Client: The target is a MOSC domain-containing protein from an Omnitrophica bacterium. Its site mixes charged side chains, which prefer water, with nonpolar ones, which prefer cover. How can a minibinder accommodate both?

Target: MSDQEFSMNPQVISINISDGGIPKYPKDSIQITKAGLFGDKHNHEKHYRVIQAVSIQDIEKLTELKEDGYDLLPGATGENLTVQNLNVNNLEVGALLKFSGGVVLKLSKVRKPCYVLDSIDPKLKEDIDGRCGMYAEVVKEGVLSCNEQILLDI

Starting binder: MRRFRPENLGDIVAFLEELLELMRSSDDEEVRERFYREFSNEAMRIIGIFYRRFHEDPDMVRELREIARVRDPEEGLRLLRRAYERFRRQ

Predicted complex (target, then binder):
Amino acid sequence: MSDQEFSMNPQVISINISDGGIPKYPKDSIQITKAGLFGDKHNHEKHYRVIQAVSIQDIEKLTELKEDGYDLLPGATGENLTVQNLNVNNLEVGALLKFSGGVVLKLSKVRKPCYVLDSIDPKLKEDIDGRCGMYAEVVKEGVLSCNEQILLDI
Amino acid sequence: MRRFRPENLGDIVAFLEELLELMRSSDDEEVRERFYREFSNEAMRIIGIFYRRFHEDPDMVRELREIARVRDPEEGLRLLRRAYERFRRQ
Repeated sequence: MSDQEFSMNPQVISINISDGGIPKYPKDSIQITKAGLFGDKHNHEKHYRVIQAVSIQDIEKLTELKEDGYDLLPGATGENLTVQNLNVNNLEVGALLKFSGGVVLKLSKVRKPCYVLDSIDPKLKEDIDGRCGMYAEVVKEGVLSCNEQILLDI
Repeated sequence: MRRFRPENLGDIVAFLEELLELMRSSDDEEVRERFYREFSNEAMRIIGIFYRRFHEDPDMVRELREIARVRDPEEGLRLLRRAYERFRRQ
């Protein structure tokens, strides 16, 4: 009866923005455009804005990092979306994520740890590598709210 | 599937209590591991909800980071419940 999709549906846990840098701070909902989350600033080149419009991290990976001695709250690694039950690093580039409120994202690249993580701990870049989430570009704009369900395109 | 609204902190805390009791009472190790993982992720979700409300309060943020480091589910729940009771009184 229950297969993996019905027992543990992927969902949005936290939506995080900042005026630049880390940590990013949570919002209940946000407007998403082709440029990313409204009000969020990132410090990288403008030509990456579309491809890297949204960054996504699994809450399970933040939880795993407790084993390595870190206490990372949602948004601490600079991710825009903290999600549950998605396992985003195991998804392919090009995968579509359809959010229940209507937003659609397309995974675009593996997120590499950034040097700003050194301010948390010099070893964090190494420890989080390979489980630092993914970037996505925005396919369909709209308002995204916490707790929305995420459907993978079958 | 759950239609539960996650912003209702009292219901989330009650759900964590239920998961802890299911872990304690299960004879199946795979079922216990599943409930532990679900408990851990739900605890991080409630921490995120508190953080969403209180990220400008340095004492609350410090408490939430402490709770996020706790590995024992019973101690984690105790601390979360204490934080919830403080929240209700504000």

Consultant: Predictions are our only guide: every structure and outcome here is computed, not measured. Each trial makes swaps in the binder and is compared with the parent, the best design so far.

Client: Take N to R at position 41 and V to Q at position 70. N41, in helix 2, rests against target E60, and the loop residue V70 hydrogen-bonds through its backbone to target K66.

Consultant: Predicted binding is about the same, so the starting design remains the parent. R41 still meets target E60 and adds a hydrogen bond to target N85, while binder Y51 and L64 pick up target P74 and L73, respectively. These extra contacts bring no evident benefit. Q70 keeps the backbone bond.

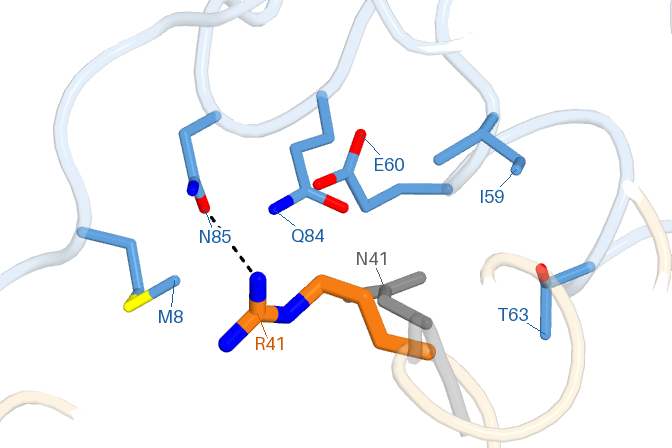
N to R at position 41 near target E60 and N85, with the old side chain gray, the new one orange and target residues blue. Dashes in these pictures mark polar contacts in a single prediction; the text follows the consensus of the predictions, so the two can differ.

Client: What about N to H at position 41 with R to K at position 52? N41 touches target E60; R52, also in helix 2, lies against target P26 and C146 and forms a salt bridge with target D28.

Consultant: That is a large predicted loss. No reliable binding arrangement emerges, so new contacts cannot be read. Lysine keeps the charge but may lack the reach and hydrogen-bonding geometry of arginine, though the histidine could also be responsible.

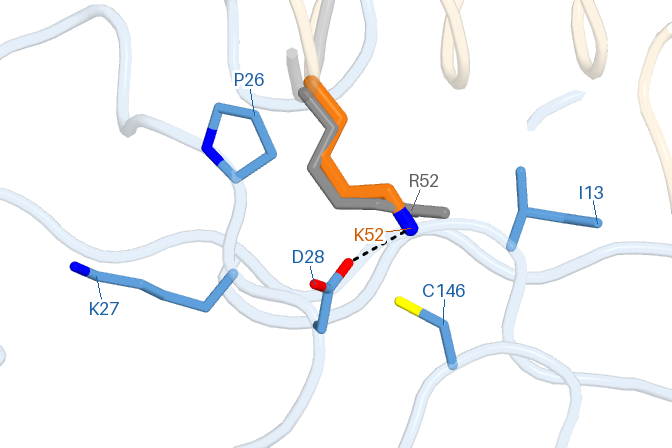
R to K at position 52, with target P26, D28 and C146.

Client: And E to N at position 7 with V to A at position 70? E7, in helix 1, grazes target N147, and V70 has its backbone bond to target K66.

Consultant: Essentially no predicted change, and the parent stays. N7 makes no consistent target contact. A70 keeps the bond, as glutamine does, probably because a backbone interaction asks little of the side chain.

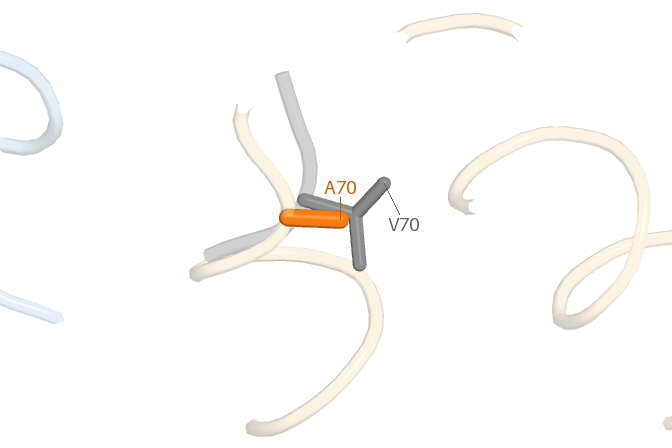
V to A at position 70, with no target residue near enough to draw.

Client: Consider E to D at position 42 and Y to D at position 51, both in helix 2. E42 brushes target Q84, while Y51 sits against target P26 and L73.

Consultant: Predicted binding is much weaker, and the binder's placement is uncertain. Trading an aromatic ring for a short carboxylate beside two nonpolar residues is the likelier cause, although the swaps are not separated.

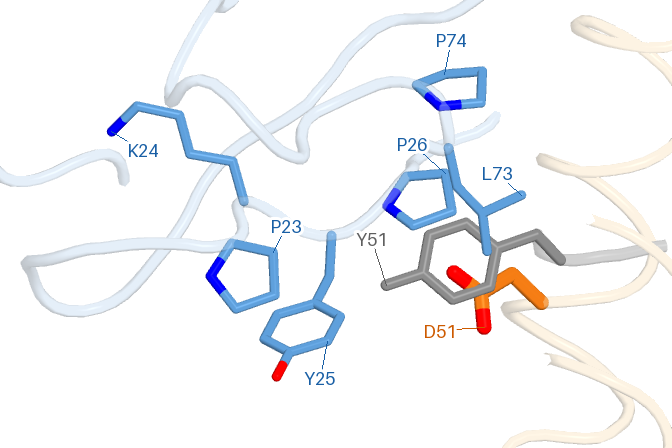
Y to D at position 51, overlaid on the parent's pose near target P26 and L73.

Client: How about M to A at position 1 and I to G at position 47? Binder M1 lightly touches target F6 and S7; I47, in helix 2, just reaches target L73.

Consultant: A large predicted loss follows, with no dependable model of the complex. Such faint contacts hardly explain it. Glycine may loosen the helix or remove packing within the binder.

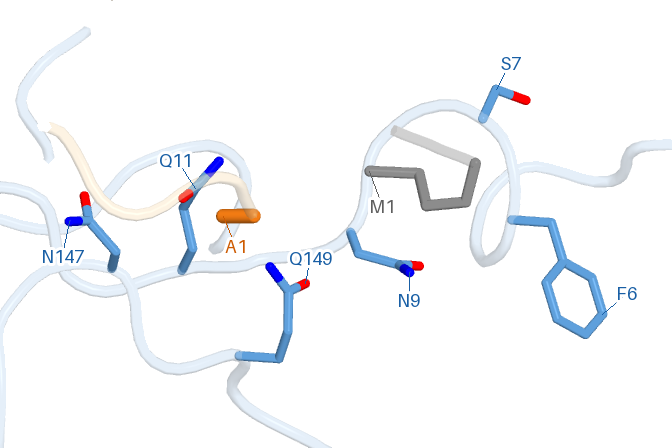
M to A at position 1, overlaid on the parent's pose near target F6 and S7.

Client: Suppose we pair E to A at position 7 with I to R at position 47. The old residues skim target N147 and L73, respectively.

Consultant: Predicted binding is far weaker, leaving no trustworthy contacts. Both trials replacing I47 lose heavily, whereas position 7 tolerates asparagine. That suggests the isoleucine matters more than its target contact implies.

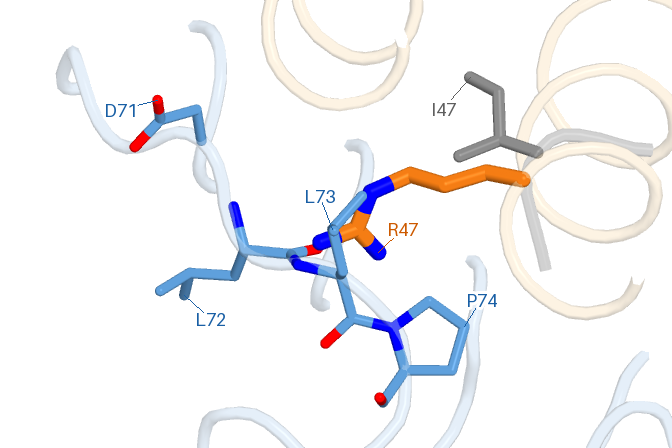
I to R at position 47, overlaid on the parent's pose near target L73 and P74.

Client: What of E to L at position 7 and S to V at position 40? E7 is at the edge of target N147, and S40, in helix 2, grazes target T63.

Consultant: Predicted binding is weaker, and the docking is unclear. Valine's branched side chain may suit this helical spot poorly, or leucine may leave nonpolar surface exposed. The contacts do not settle it.

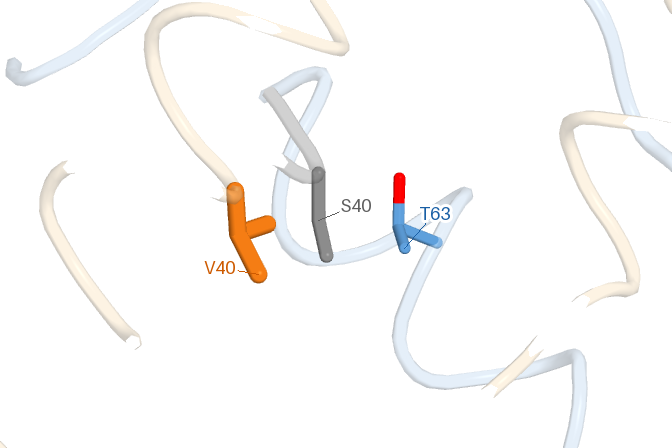
S to V at position 40, beside target T63.

Client: Next, R to Y at position 69 and R to H at position 71. R69, in helix 3, lies against target D71 in a salt bridge. Binder R71, in a loop, brushes target K66 and E67.

Consultant: This gives a predicted loss, without a settled arrangement. Tyrosine cannot form that salt bridge and histidine is mostly neutral, so losing positive charge near acidic residues is a plausible reason.

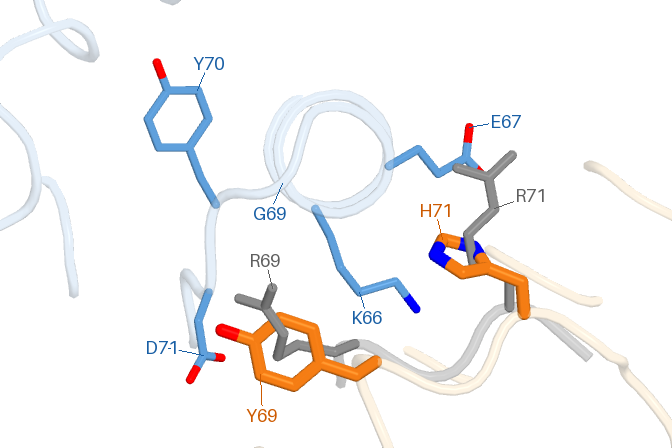
R to Y at position 69 and R to H at position 71, with target K66, E67 and D71.

Client: And Y to M at position 51 with A to S at position 68? Y51 covers target P26 and L73; A68, in helix 3, makes a backbone hydrogen bond to target K66.

Consultant: Binding is predicted to be weaker, and the new contacts are uncertain. Methionine is nonpolar, so this and the aspartate result hint that the ring's shape matters. Serine could keep the backbone bond, but it favors helices less than alanine and may share the blame.

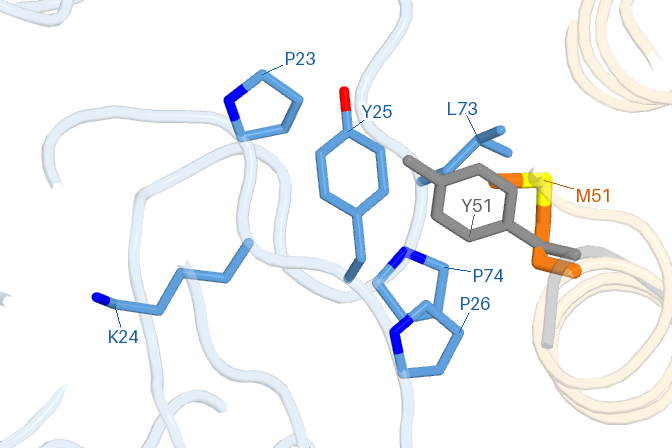
Y to M at position 51, with target P26, L73 and P74.

Client: What happens with M to Q at position 44 and R to I at position 65? M44, in helix 2, leans on target I59. R65, in helix 3, salt-bridges to target D71 and touches target L73.

Consultant: The predicted loss is large, with no clear placement of the binder. One swap makes a nonpolar contact polar and the other removes a charge pair, so either could account for it.

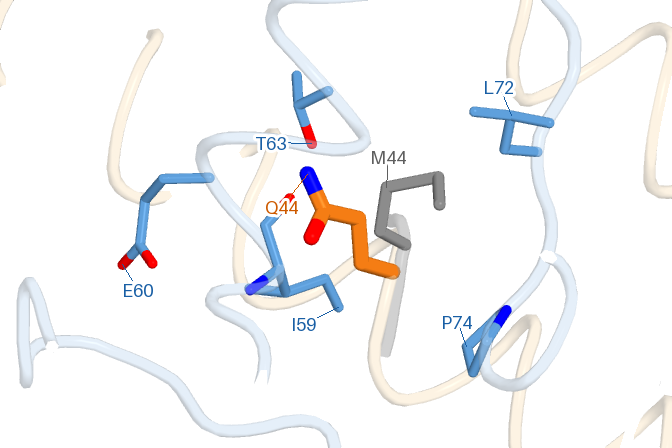
M to Q at position 44, overlaid on the parent's pose near target I59 and T63.

Client: Take R to W at position 52 and H to I at position 55. R52 meets target P26, C146 and D28, while the loop residue H55 rests on target Y25 and P26.

Consultant: Predicted binding is much weaker, and no convincing complex appears. Tryptophan cannot supply the salt bridge to target D28, and isoleucine lacks histidine's flat ring. With the lysine result, this points toward arginine at position 52, though neither trial isolates it.

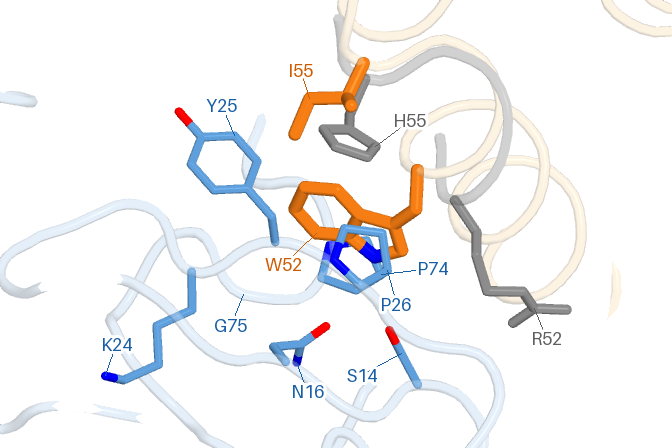
R to W at position 52 and H to I at position 55, overlaid on the parent's pose near target Y25 and P26.

Client: How about N to I at position 41 and E to M at position 42? N41 sits against target E60, and E42 just reaches target Q84.

Consultant: That is a large predicted gain, and this design becomes the parent. I41 contacts target E60 and T63, while M42 settles against target F6. Isoleucine probably covers the carbon portions of its polar neighbors, and flexible methionine suits an aromatic ring. Removing a negative charge near an acidic site may also help. The earlier polar replacements at these positions bring no gain, which fits, but the credit belongs to the pair.

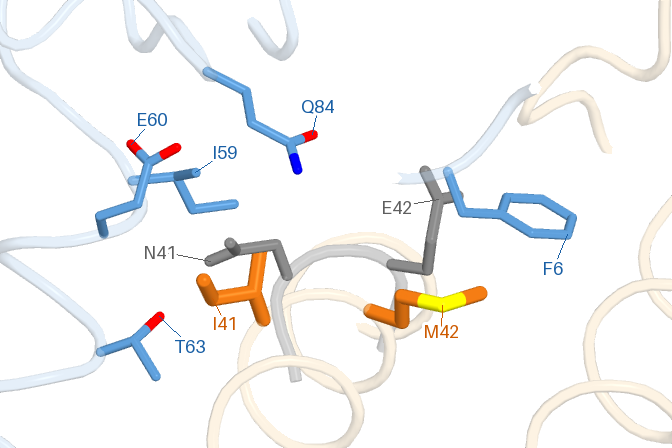
N to I at position 41 and E to M at position 42, with target F6, E60 and T63.

Client: Consider E to M at position 38 and A to L at position 68. E38, in helix 2, has no consistent target contact; in this parent, A68 rests against target D71.

Consultant: Predicted binding is stronger, and both swaps carry forward. L68 reaches target L73 as well as D71, while M38 has no steady partner in this model. Binder R45 gains contact with target I59, and binder R65 trades packing against target D71 for a hydrogen bond to its backbone. Leucine's longer nonpolar reach is a plausible cause, though removing another glutamate may contribute.

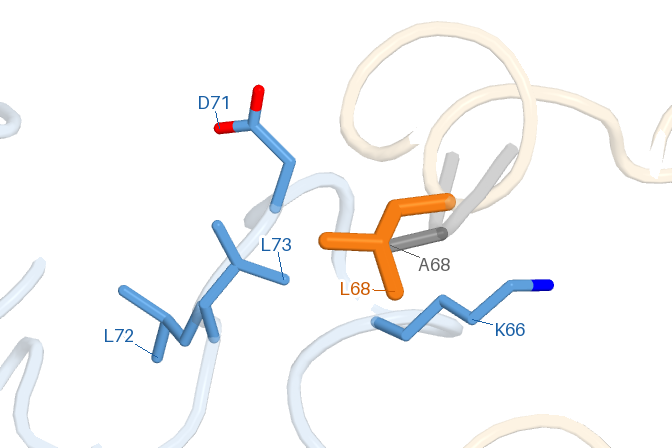
A to L at position 68, with target D71 and L73.

Client: What about R to Q at position 5 and G to A at position 48? R5, in a loop, grazes target N147, and G48, in helix 2, grazes target P74.

Consultant: A predicted gain makes this the new parent. Q5 still skims target N147, A48 lightly touches target I13 and P74, and binder R45 loses its contact with target I59. These small shifts explain little. Alanine may steady the helix or fill a small gap, but its effect is not isolated.

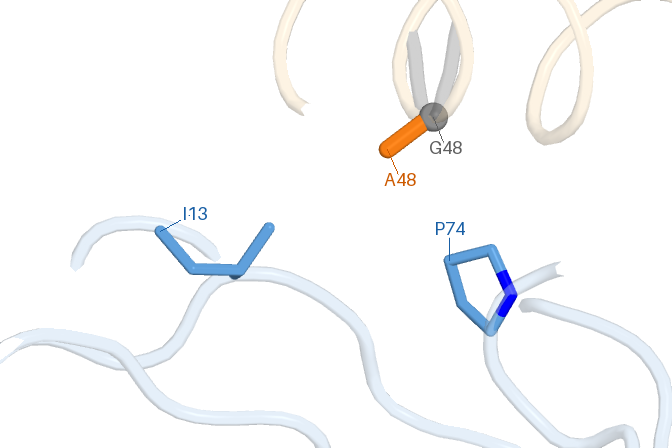
G to A at position 48, with target I13 and P74.

Client: And R to N at position 37 with R to F at position 69? R37, in helix 2, has no steady target partner, while R69 lies against target D71 in its salt bridge.

Consultant: Predicted binding is far weaker, with no reliable arrangement, so the parent stands. Phenylalanine, like tyrosine, cannot balance the charge on target D71. That may explain both losses, though binder R37 could matter indirectly.

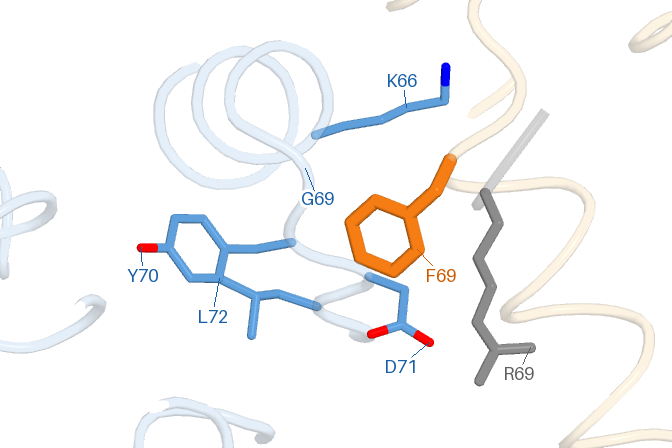
R to F at position 69, overlaid on the parent's pose near target K66 and D71.

Client: Which design comes out best overall?

Consultant: The current parent, carrying Q5, M38, I41, M42, A48 and L68. Its predicted binding is far stronger than the starting design's, and its interface is modelled with confidence. In that model, binder F15 and M38 join M42 against target F6.

Final binder: MRRFQPENLGDIVAFLEELLELMRSSDDEEVRERFYRMFSIMAMRIIAIFYRRFHEDPDMVRELREILRVRDPEEGLRLLRRAYERFRRQ

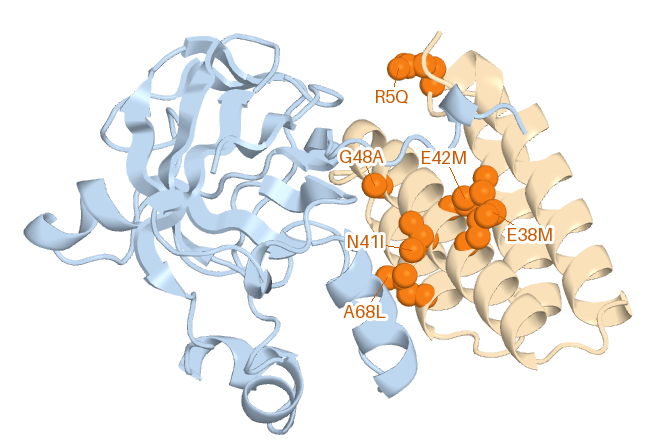
The whole final complex, with the target pale blue, the binder pale orange and side chains that differ from the start as orange spheres.

Client: So what does this target want from a binder?

Consultant: The predictions favor nonpolar contacts along helices 2 and 3: M42 on target F6, I41 on target E60 and T63, M44 on target I59, and L68 on target L73. They favor keeping rings at binder positions 51 and 55 around target P26, and arginines at 52 for target D28 and at 65 and 69 for target D71. Binder R45 adds modelled hydrogen bonds to target Q11 and Q84, and binder Y36 to target E67, though neither is varied.

Alanine appears to suit binder position 48, and position 70, which bonds through its backbone, tolerates both replacements tried. The predictions argue against replacing the salt-bridging arginines or Y51, making position 44 polar, or putting glycine or arginine at 47. Since the swaps come in pairs, each single-position preference remains an inference.